Engineer: Which surface of the target does this nanobody cover?

Analyst: In the models, it covers a helix near the C-terminus, the neighbouring strand and nearby loops of a response regulatory domain-containing protein from the Rhizobium/Agrobacterium group. All the structures and changes in binding here are computed, not measured.

Engineer: The target sequence is: MTLISKLPLPISRVLVLEDNFLIALDAEDMLRKLGVLHVEIAVNLAQASALLSENAFDFALLDVDLGHETSFGFAERLAGQGIAFGFVSGYDEGADFPPALRARARLSKPFDEEMLRAFLIAVLETSSDLKASRG

The starting binder, numbered sequentially rather than by an antibody scheme, is: QLQLVESGGGLVQAGGSLRLSCTASGFTNVMGWFRQGPGKEREFVASISIRSGSTYYADSVKGRFTISRDNAKNTLYLQMNSLKSEDTAVYYCAALSLDFGGDQEATYYWGKGTRVTVSS

The predicted pose of the binder on its target:
């Protein structure tokens, strides 16, 4: 069976940072159906940092609220390394985004596979355009 | 508020063709079609990236349906050929926009739907 649902841009390794492991597993399943070859799950910042030190990620999907901490500091680290990412957030999250992150895309939970596909396409294509037009 | 207006639904005999249209009132990143058949959950049909033109299809419609867009008219099309009775559904235009109003929050917009009935 030919994989016809693959993303338009090459994404092979994705980090999912999400403290609810069942939600993270659901996101992993969606990403694999979209053609991502390697998905690594981190349920806290310590795991995310370890995975980042061991792997070259093409994209990261970051839950804003990780319980007792946020993903903002980790996101700023990813930005400094040129790694593309997008946030996912709950209905009532009113967290004050750091200035460096206010332009980063956010997807509201809950989402399904096609919502995630559309989000990834939009984020990756927008990020590519910003880099290309930075002249 | 982005608005999506569908048209082109109707009654058609099996094996026939229809073309659906959807006009968007503003900027979109990805547009597509979903459908909901009698007693069924809404399912994905096809989508297109506005910027790259890349297309995606559900397995059940591949080779029979073609999604396209006329950027000058801000209009999405779904050409449906070789229609089968199982294609009977309300078809919904859908869109994702990241930068509507500068907030970068991904927002999904849905049309009211257009009914397609395929008689055997």
């Amino acid at each position: 069976m030919t994989l016809i649902s693959k993303l338009p841009l090459p994404i092979s390794r994705v980090l999912v940072l999400e403290d609810n492991f069942l939600i993270a597993l659901d996101a992993e399943d969606m990403l694999r159906k979209l053609g991502v070859l390697h998905v690594e799950i981190a349920v806290n910042l310590a795991q995310a940092s370890a995975l980042l030190s061991e792997n070259a990620f093409d994209f990261a999907l970051l839950d804003v609220d990780l319980g007792h901490e946020t993903s903002f500091g980790f996101a700023e680290r990813l930005a400094g390394q040129g790694i593309a990412f997008g946030f996912v957030s709950g209905y009532d999250e009113g967290a004050d985004f750091p200035p460096a992150l206010r332009a980063r895309a956010r997807l509201s939970k809950p989402f399904d596979e096609e919502m995630l596909r559309a989000f990834l396409i939009a984020v990756l294509e927008t990020s590519s355009d910003l880099k290309a037009s930075r002249g | 508020q982005l608005q999506l207006v569908e048209s082109g639904g109707g009654l058609v005999q099996a094996g026939g063709s229809l073309r659906l249209s959807c006009t968007a009132s503003g900027f979109t990143n990805v547009m597509g079609w979903f459908r909901q058949g009698p007693g069924k959950e809404r399912e994905f049909v096809a989508s297109i990236s506005i910027r790259s033109g890349s297309t995606y299809y559900a397995d059940s419609v591949k080779g029979r349906f073609t999604i396209s867009r006329d950027n000058a008219k801000n209009t999405l099309y779904l050409q449906m050929n070789s229609l089968k009775s199982e294609d009977t559904a309300v078809y919904y235009c859908a869109a994702l926009s990241l930068d509507f109003g500068g907030d970068q929050e991904a927002t999904y917009y849905w049309g009211k739907g257009t009914r397609v009935t395929v008689s055997s």

What does mutating binder Glu105 to Arg do?

Analyst: The start has no reliable pose, so the contacts of Glu105 are unknown. The mutant ranks better and becomes the running best. Arg105 lies against target Arg106 despite their like charges, so that contact hardly explains the gain.

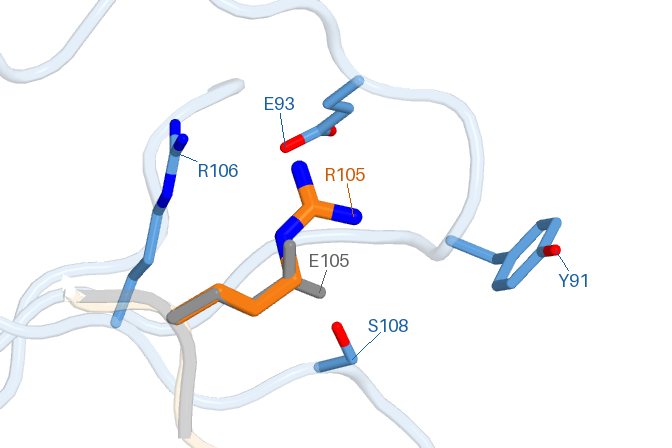
Binder Glu105 (gray) to Arg (orange), with target Tyr91, Glu93, Arg106 and Ser108 in blue. Each close-up shows one of several predicted models, with close polar atoms joined by dashes; only those that persist from model to model count as bonds in the text.

Engineer: What about binder Tyr108 to Asn?

Analyst: The tyrosine rests on target Met115. This mutant ranks far worse and cannot be placed with confidence. A short polar side chain probably covers the methionine poorly.

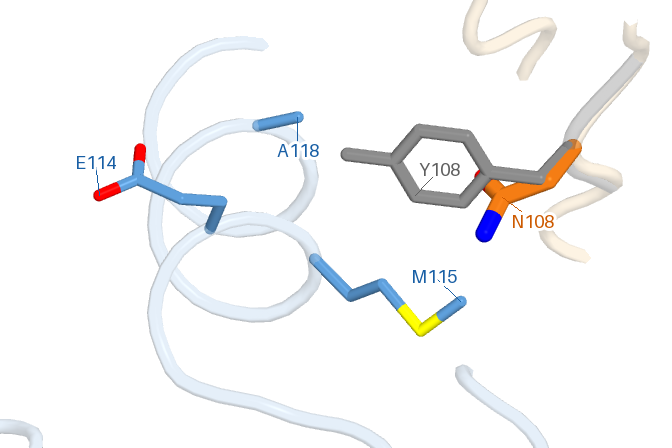
Tyr108 to Asn, laid onto the earlier pose, with target Glu114, Met115 and Ala118.

Engineer: And binder Leu96 to Phe together with Gln104 to Gly?

Analyst: Leu96 touches target Ala118 and Phe119, while Gln104 touches target Ala103 and shares a backbone hydrogen bond with target Arg106. The pair is predicted to stabilize the complex, and both are carried forward. Phe96 adds target Ala122 to the leucine's contacts, and Gly104 gives up Ala103 but keeps the hydrogen bond. The ring may fill the hydrophobic surface better, but neither mutation can be credited alone.

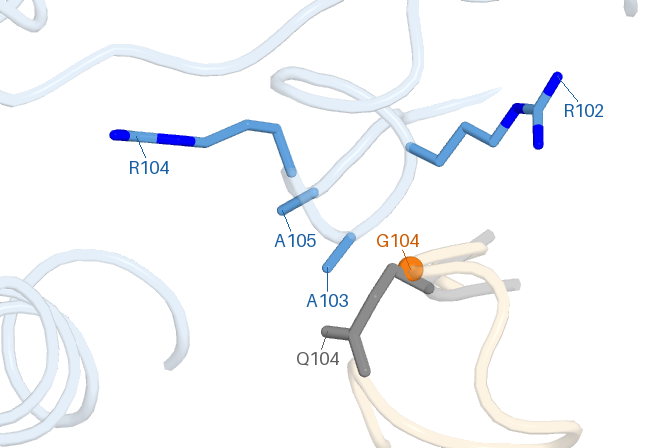
Gln104 to Gly, with target Arg102, Ala103, Arg104 and Ala105.

Engineer: How does binder Tyr108 to Ala fare?

Analyst: The ring still sits on target Met115, and removing it ranks far worse. No dependable pose emerges, which again suggests that a small side chain cannot reach the methionine.

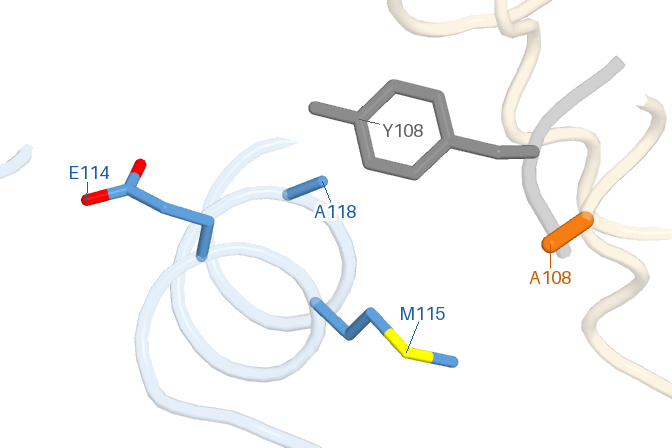
Tyr108 to Ala, with target Glu114, Met115 and Ala118.

Engineer: And binder Tyr108 to Arg?

Analyst: This replaces the same ring on target Met115. It ranks better and joins the running best. Arg108 keeps that contact and forms a salt bridge with target Asp112. Its long stem likely stands in for the ring while its charged tip reaches the acid.

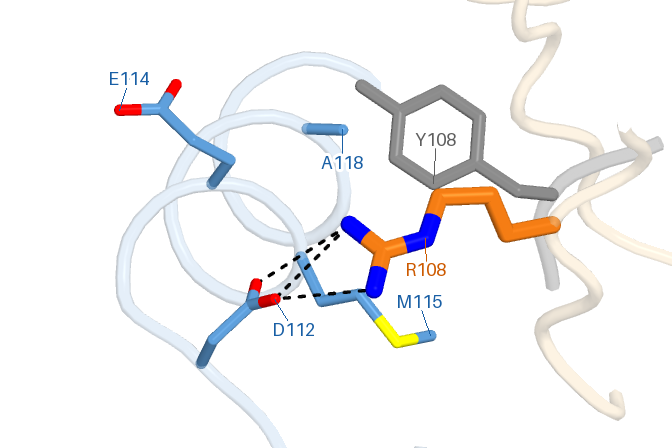
Tyr108 to Arg, with target Asp112, Glu114, Met115 and Ala118.

Engineer: What happens with binder Gly104 to Tyr?

Analyst: The glycine pairs its backbone with that of target Arg106. The mutant ranks worse, so glycine stays. Tyr104 keeps the bond and touches target Ala103, but binder Phe100 leaves target Thr126, and binder Asp103 stops packing against Arg106. The added bulk may shift the binder's loop.

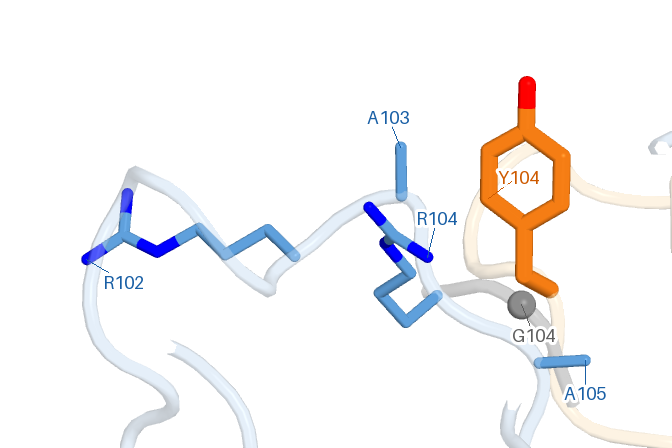
Gly104 to Tyr, with target Arg102, Ala103, Arg104 and Ala105.

Engineer: What about binder Arg108 to Val?

Analyst: The arginine engages target Asp112 and Met115. Valine is predicted to destabilize the complex. It loses the salt bridge and only grazes Met115, while binder Ala106 comes off target Phe119. Valine seems too short for this position, and it has no charge to offer.

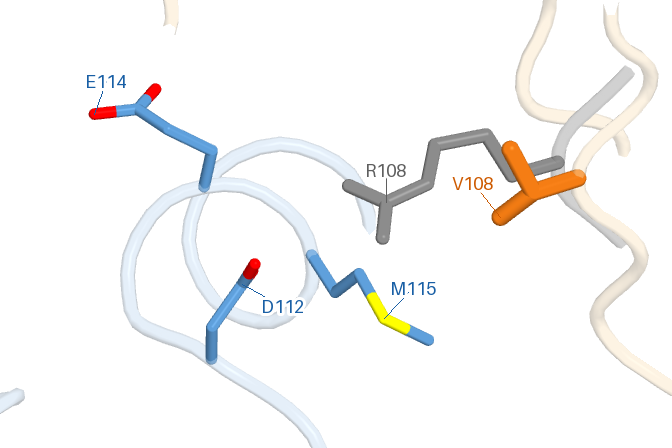
Arg108 to Val, with target Asp112, Glu114 and Met115.

Engineer: And binder Ala106 to Asp?

Analyst: The alanine makes a backbone hydrogen bond with target Arg106 and nestles against target Leu107 and Phe119. This one ranks far worse, with no trustworthy pose. The likely cost is burying a charge among hydrophobic side chains, away from water.

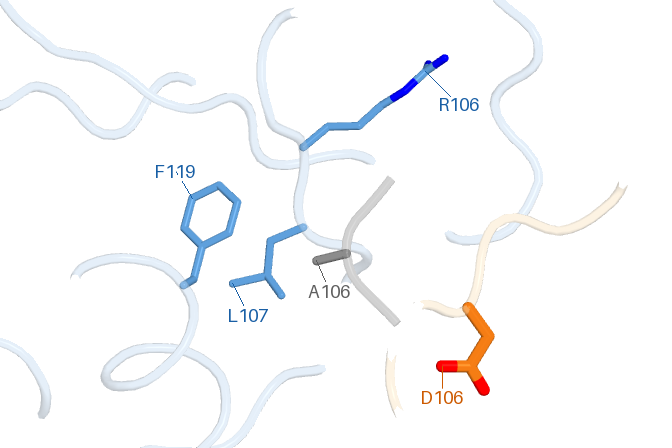
Ala106 to Asp, laid onto the earlier pose, with target Arg106, Leu107 and Phe119.

Engineer: How does binder Gly104 to Glu compare?

Analyst: Glycine's contact is its backbone bond to target Arg106. The mutant ranks far below the running best. Glu104 merely brushes Arg106, binder Asp103 loses its hydrogen bond and packing there, and binder Phe100 loses target Thr126. Binder Arg105 does gain a hydrogen bond to the backbone of target Tyr91. Taken with the tyrosine result, this suggests the loop sits best without a side chain here.

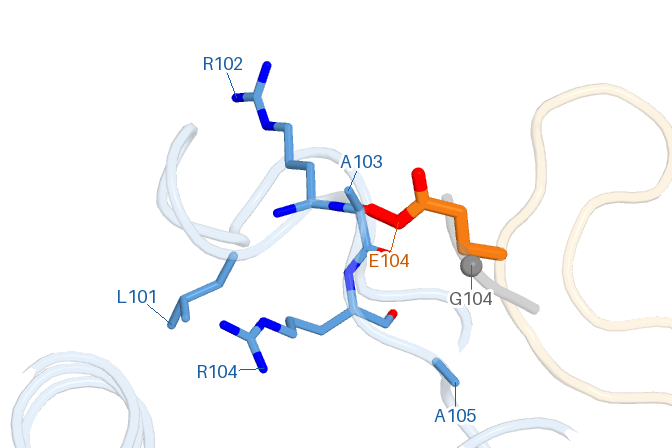
Gly104 to Glu, with target Leu101 through Ala105.

Engineer: What does binder Arg51 to Pro do?

Analyst: Arg51 lies against target Glu125 and Asp129, forming a salt bridge with the latter. The prediction is a strongly destabilized complex. Proline scarcely reaches Glu125 and binder Phe100 loses target Thr126, although binder Tyr56 and Asp59 pick up target Ser5 and Leu3, respectively. Losing the charge pair probably matters, and proline may also distort the backbone.

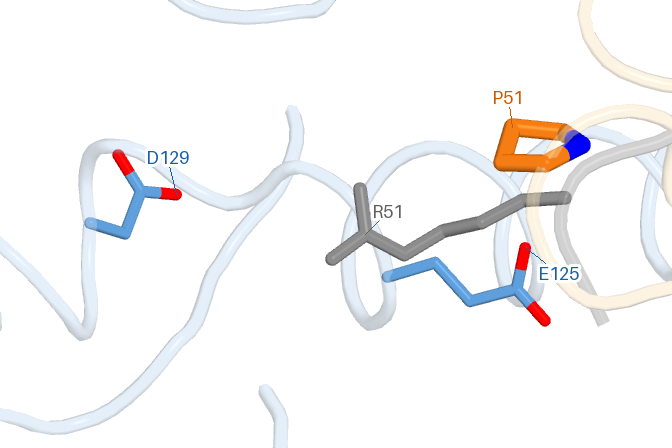
Arg51 to Pro, with target Glu125 and Asp129.

Engineer: And binder Arg105 to Tyr together with Arg108 to Leu?

Analyst: Arg105 is near target Arg106, and Arg108 contacts target Asp112 and Met115. The double mutant ranks far worse. Tyr105 rests on Arg106 and Leu108 on Met115, but the salt bridge is gone. Binder Phe100, Asp103 and Ala106 also lose packing against target Thr126, Arg106 and Leu107, respectively. The missing bridge is a plausible cause, though the two mutations are not separated.

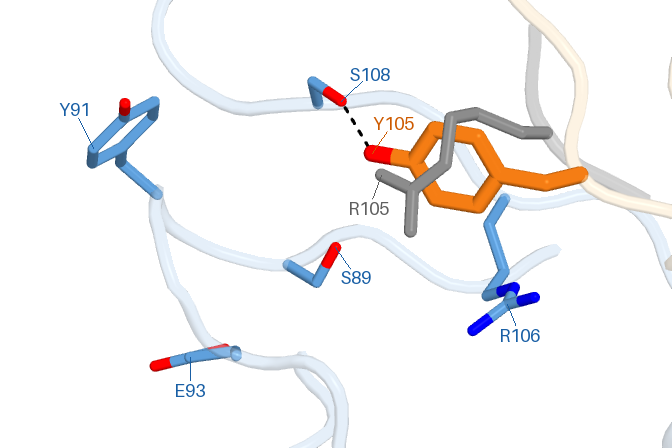
Arg105 to Tyr, with target Ser89, Tyr91, Glu93, Arg106 and Ser108.

Engineer: What about binder Leu98 to Asp?

Analyst: The leucine covers target Ala105, Phe119 and Ala122. Aspartate is predicted to destabilize the complex severely, and its pose is uncertain. This nonpolar patch presumably offers a carboxylate nothing in exchange for the water it sheds.

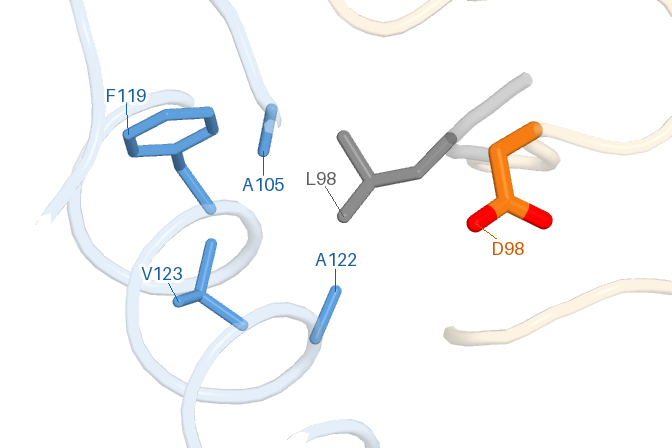
Leu98 to Asp, laid onto the earlier pose, with target Ala105, Phe119, Ala122 and Val123.

Engineer: And binder Arg105 to Lys?

Analyst: The arginine sits close to the like charge of target Arg106. The ranking barely moves, so Arg105 stays. Lysine makes only glancing contact with target Asp92, Arg106 and Ser108, suggesting that little depends on the exact shape of this side chain.

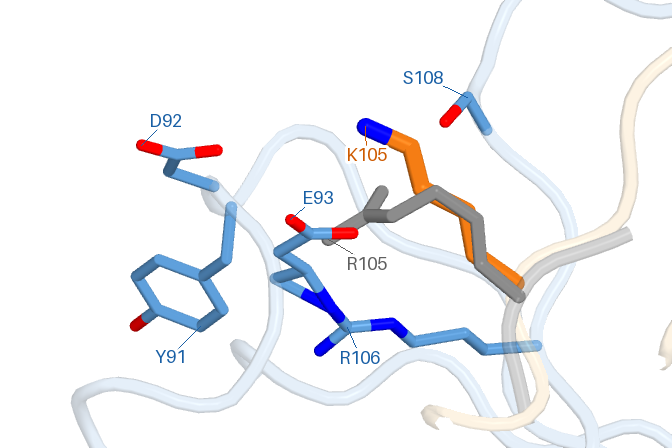
Arg105 to Lys, with target Tyr91, Asp92, Glu93, Arg106 and Ser108.

Engineer: How does binder Phe100 to Trp fare?

Analyst: Phe100 leans on target Thr126. The mutant ranks about the same and is not kept. Tryptophan touches target Ala105 as well as Thr126, so there seems to be room for a larger ring but little reward.

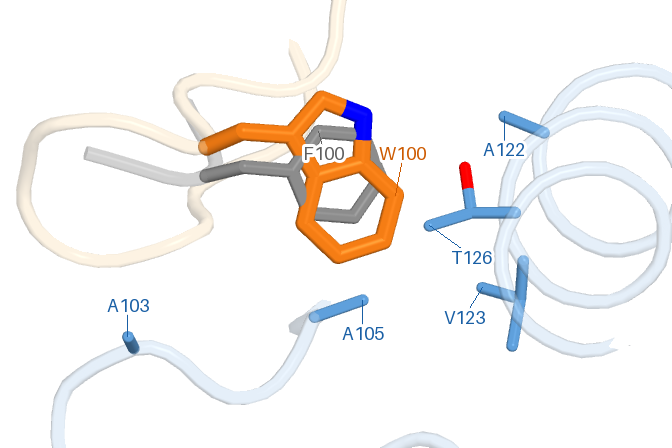
Phe100 to Trp, with target Ala103, Ala105, Ala122, Val123 and Thr126.

Engineer: What about binder Leu98 to Val?

Analyst: Leu98 lies on target Ala105, Phe119 and Ala122. With valine the design ranks better, making it the running best. Val98 keeps both alanines and releases Phe119. Binder Phe96 gains target Leu107 and binder Phe100 gains target Ala122, while binder Asp103 loses its packing against target Arg106. A smaller hydrophobic residue may let the neighbouring rings settle closer.

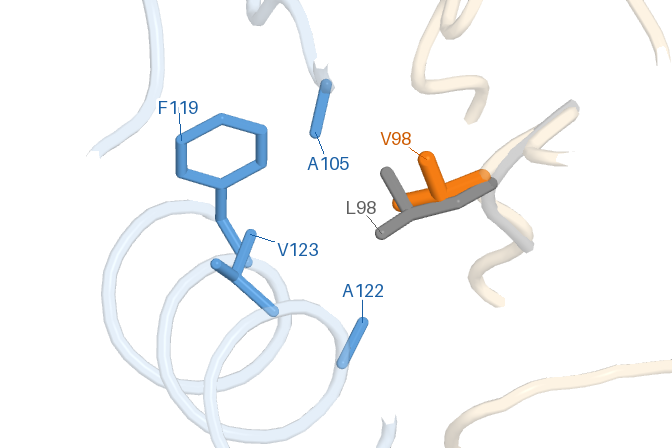
Leu98 to Val, with target Ala105, Phe119, Ala122 and Val123.

Engineer: And binder Phe96 to Met?

Analyst: The ring touches target Leu107, Ala118 and Phe119. Predicted stability is essentially unchanged, and Phe96 remains. Methionine trades Leu107 for target Met115 and keeps the others, so either large hydrophobic side chain appears to serve.

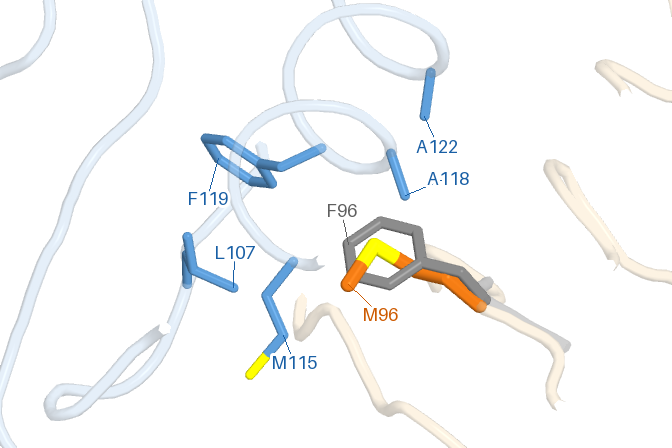
Phe96 to Met, with target Leu107, Met115, Ala118, Phe119 and Ala122.

Engineer: What does binder Arg105 to Ile do?

Analyst: Arg105 still neighbours target Arg106. The mutant ranks about level with the running best, which stands. Isoleucine hardly touches Arg106, and binder Val98 loses target Ala122. Since arginine, lysine and isoleucine fare alike, the earlier gain here probably comes from removing glutamate rather than adding a positive charge.

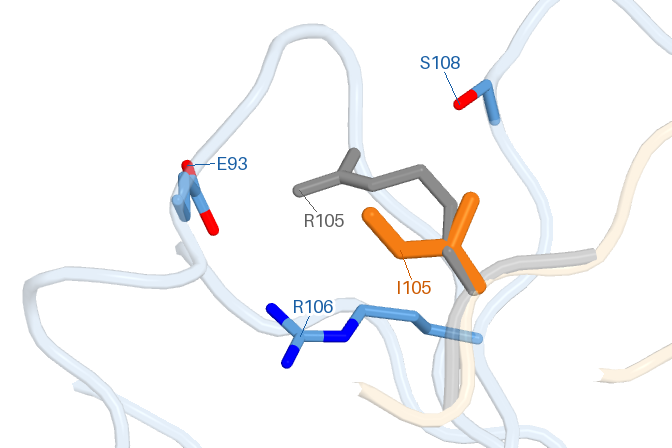
Arg105 to Ile, with target Glu93, Arg106 and Ser108.

Engineer: Which design is best overall?

Analyst: It carries Leu96 to Phe, Leu98 to Val, Gln104 to Gly, Glu105 to Arg and Tyr108 to Arg. It ranks far better than the start, and its interface is confidently predicted. Its sequence is: QLQLVESGGGLVQAGGSLRLSCTASGFTNVMGWFRQGPGKEREFVASISIRSGSTYYADSVKGRFTISRDNAKNTLYLQMNSLKSEDTAVYYCAAFSVDFGGDGRATRYWGKGTRVTVSS

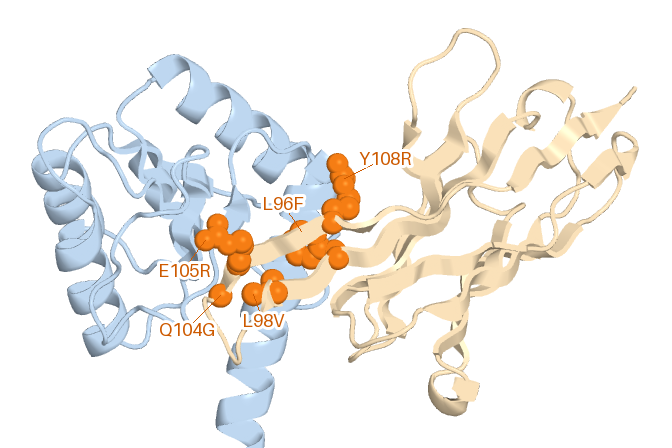
The final complex, with the target pale blue, the binder pale orange and side chains that differ from the start as orange spheres.

Engineer: So what does this target want from a binder?

Analyst: The predictions favor a hydrophobic centre flanked by salt bridges. In the centre, the binder does best with Phe or Met at 96, a compact Val at 98, an aromatic ring at 100 and Ala at 106, covering target Ala105, Leu107, Ala118, Phe119, Ala122 and Thr126. At one end of the helix, binder Arg108 lies across target Met115 to reach Asp112. At the other, binder Arg51 meets target Glu125 and Asp129.

Binder Asp103, Gly104 and Ala106 hydrogen-bond to target Arg106 on the strand, with glycine favored at 104. Binder Tyr56 also rests on target Arg117 and Ile121, and binder Phe34 and Phe44 on target Glu114, though no mutant tests them. Binder position 105 is fairly tolerant. The predictions disfavor acidic residues at binder positions 98, 104, 105 and 106, a bulky ring at 104, short side chains at 108 and proline at 51.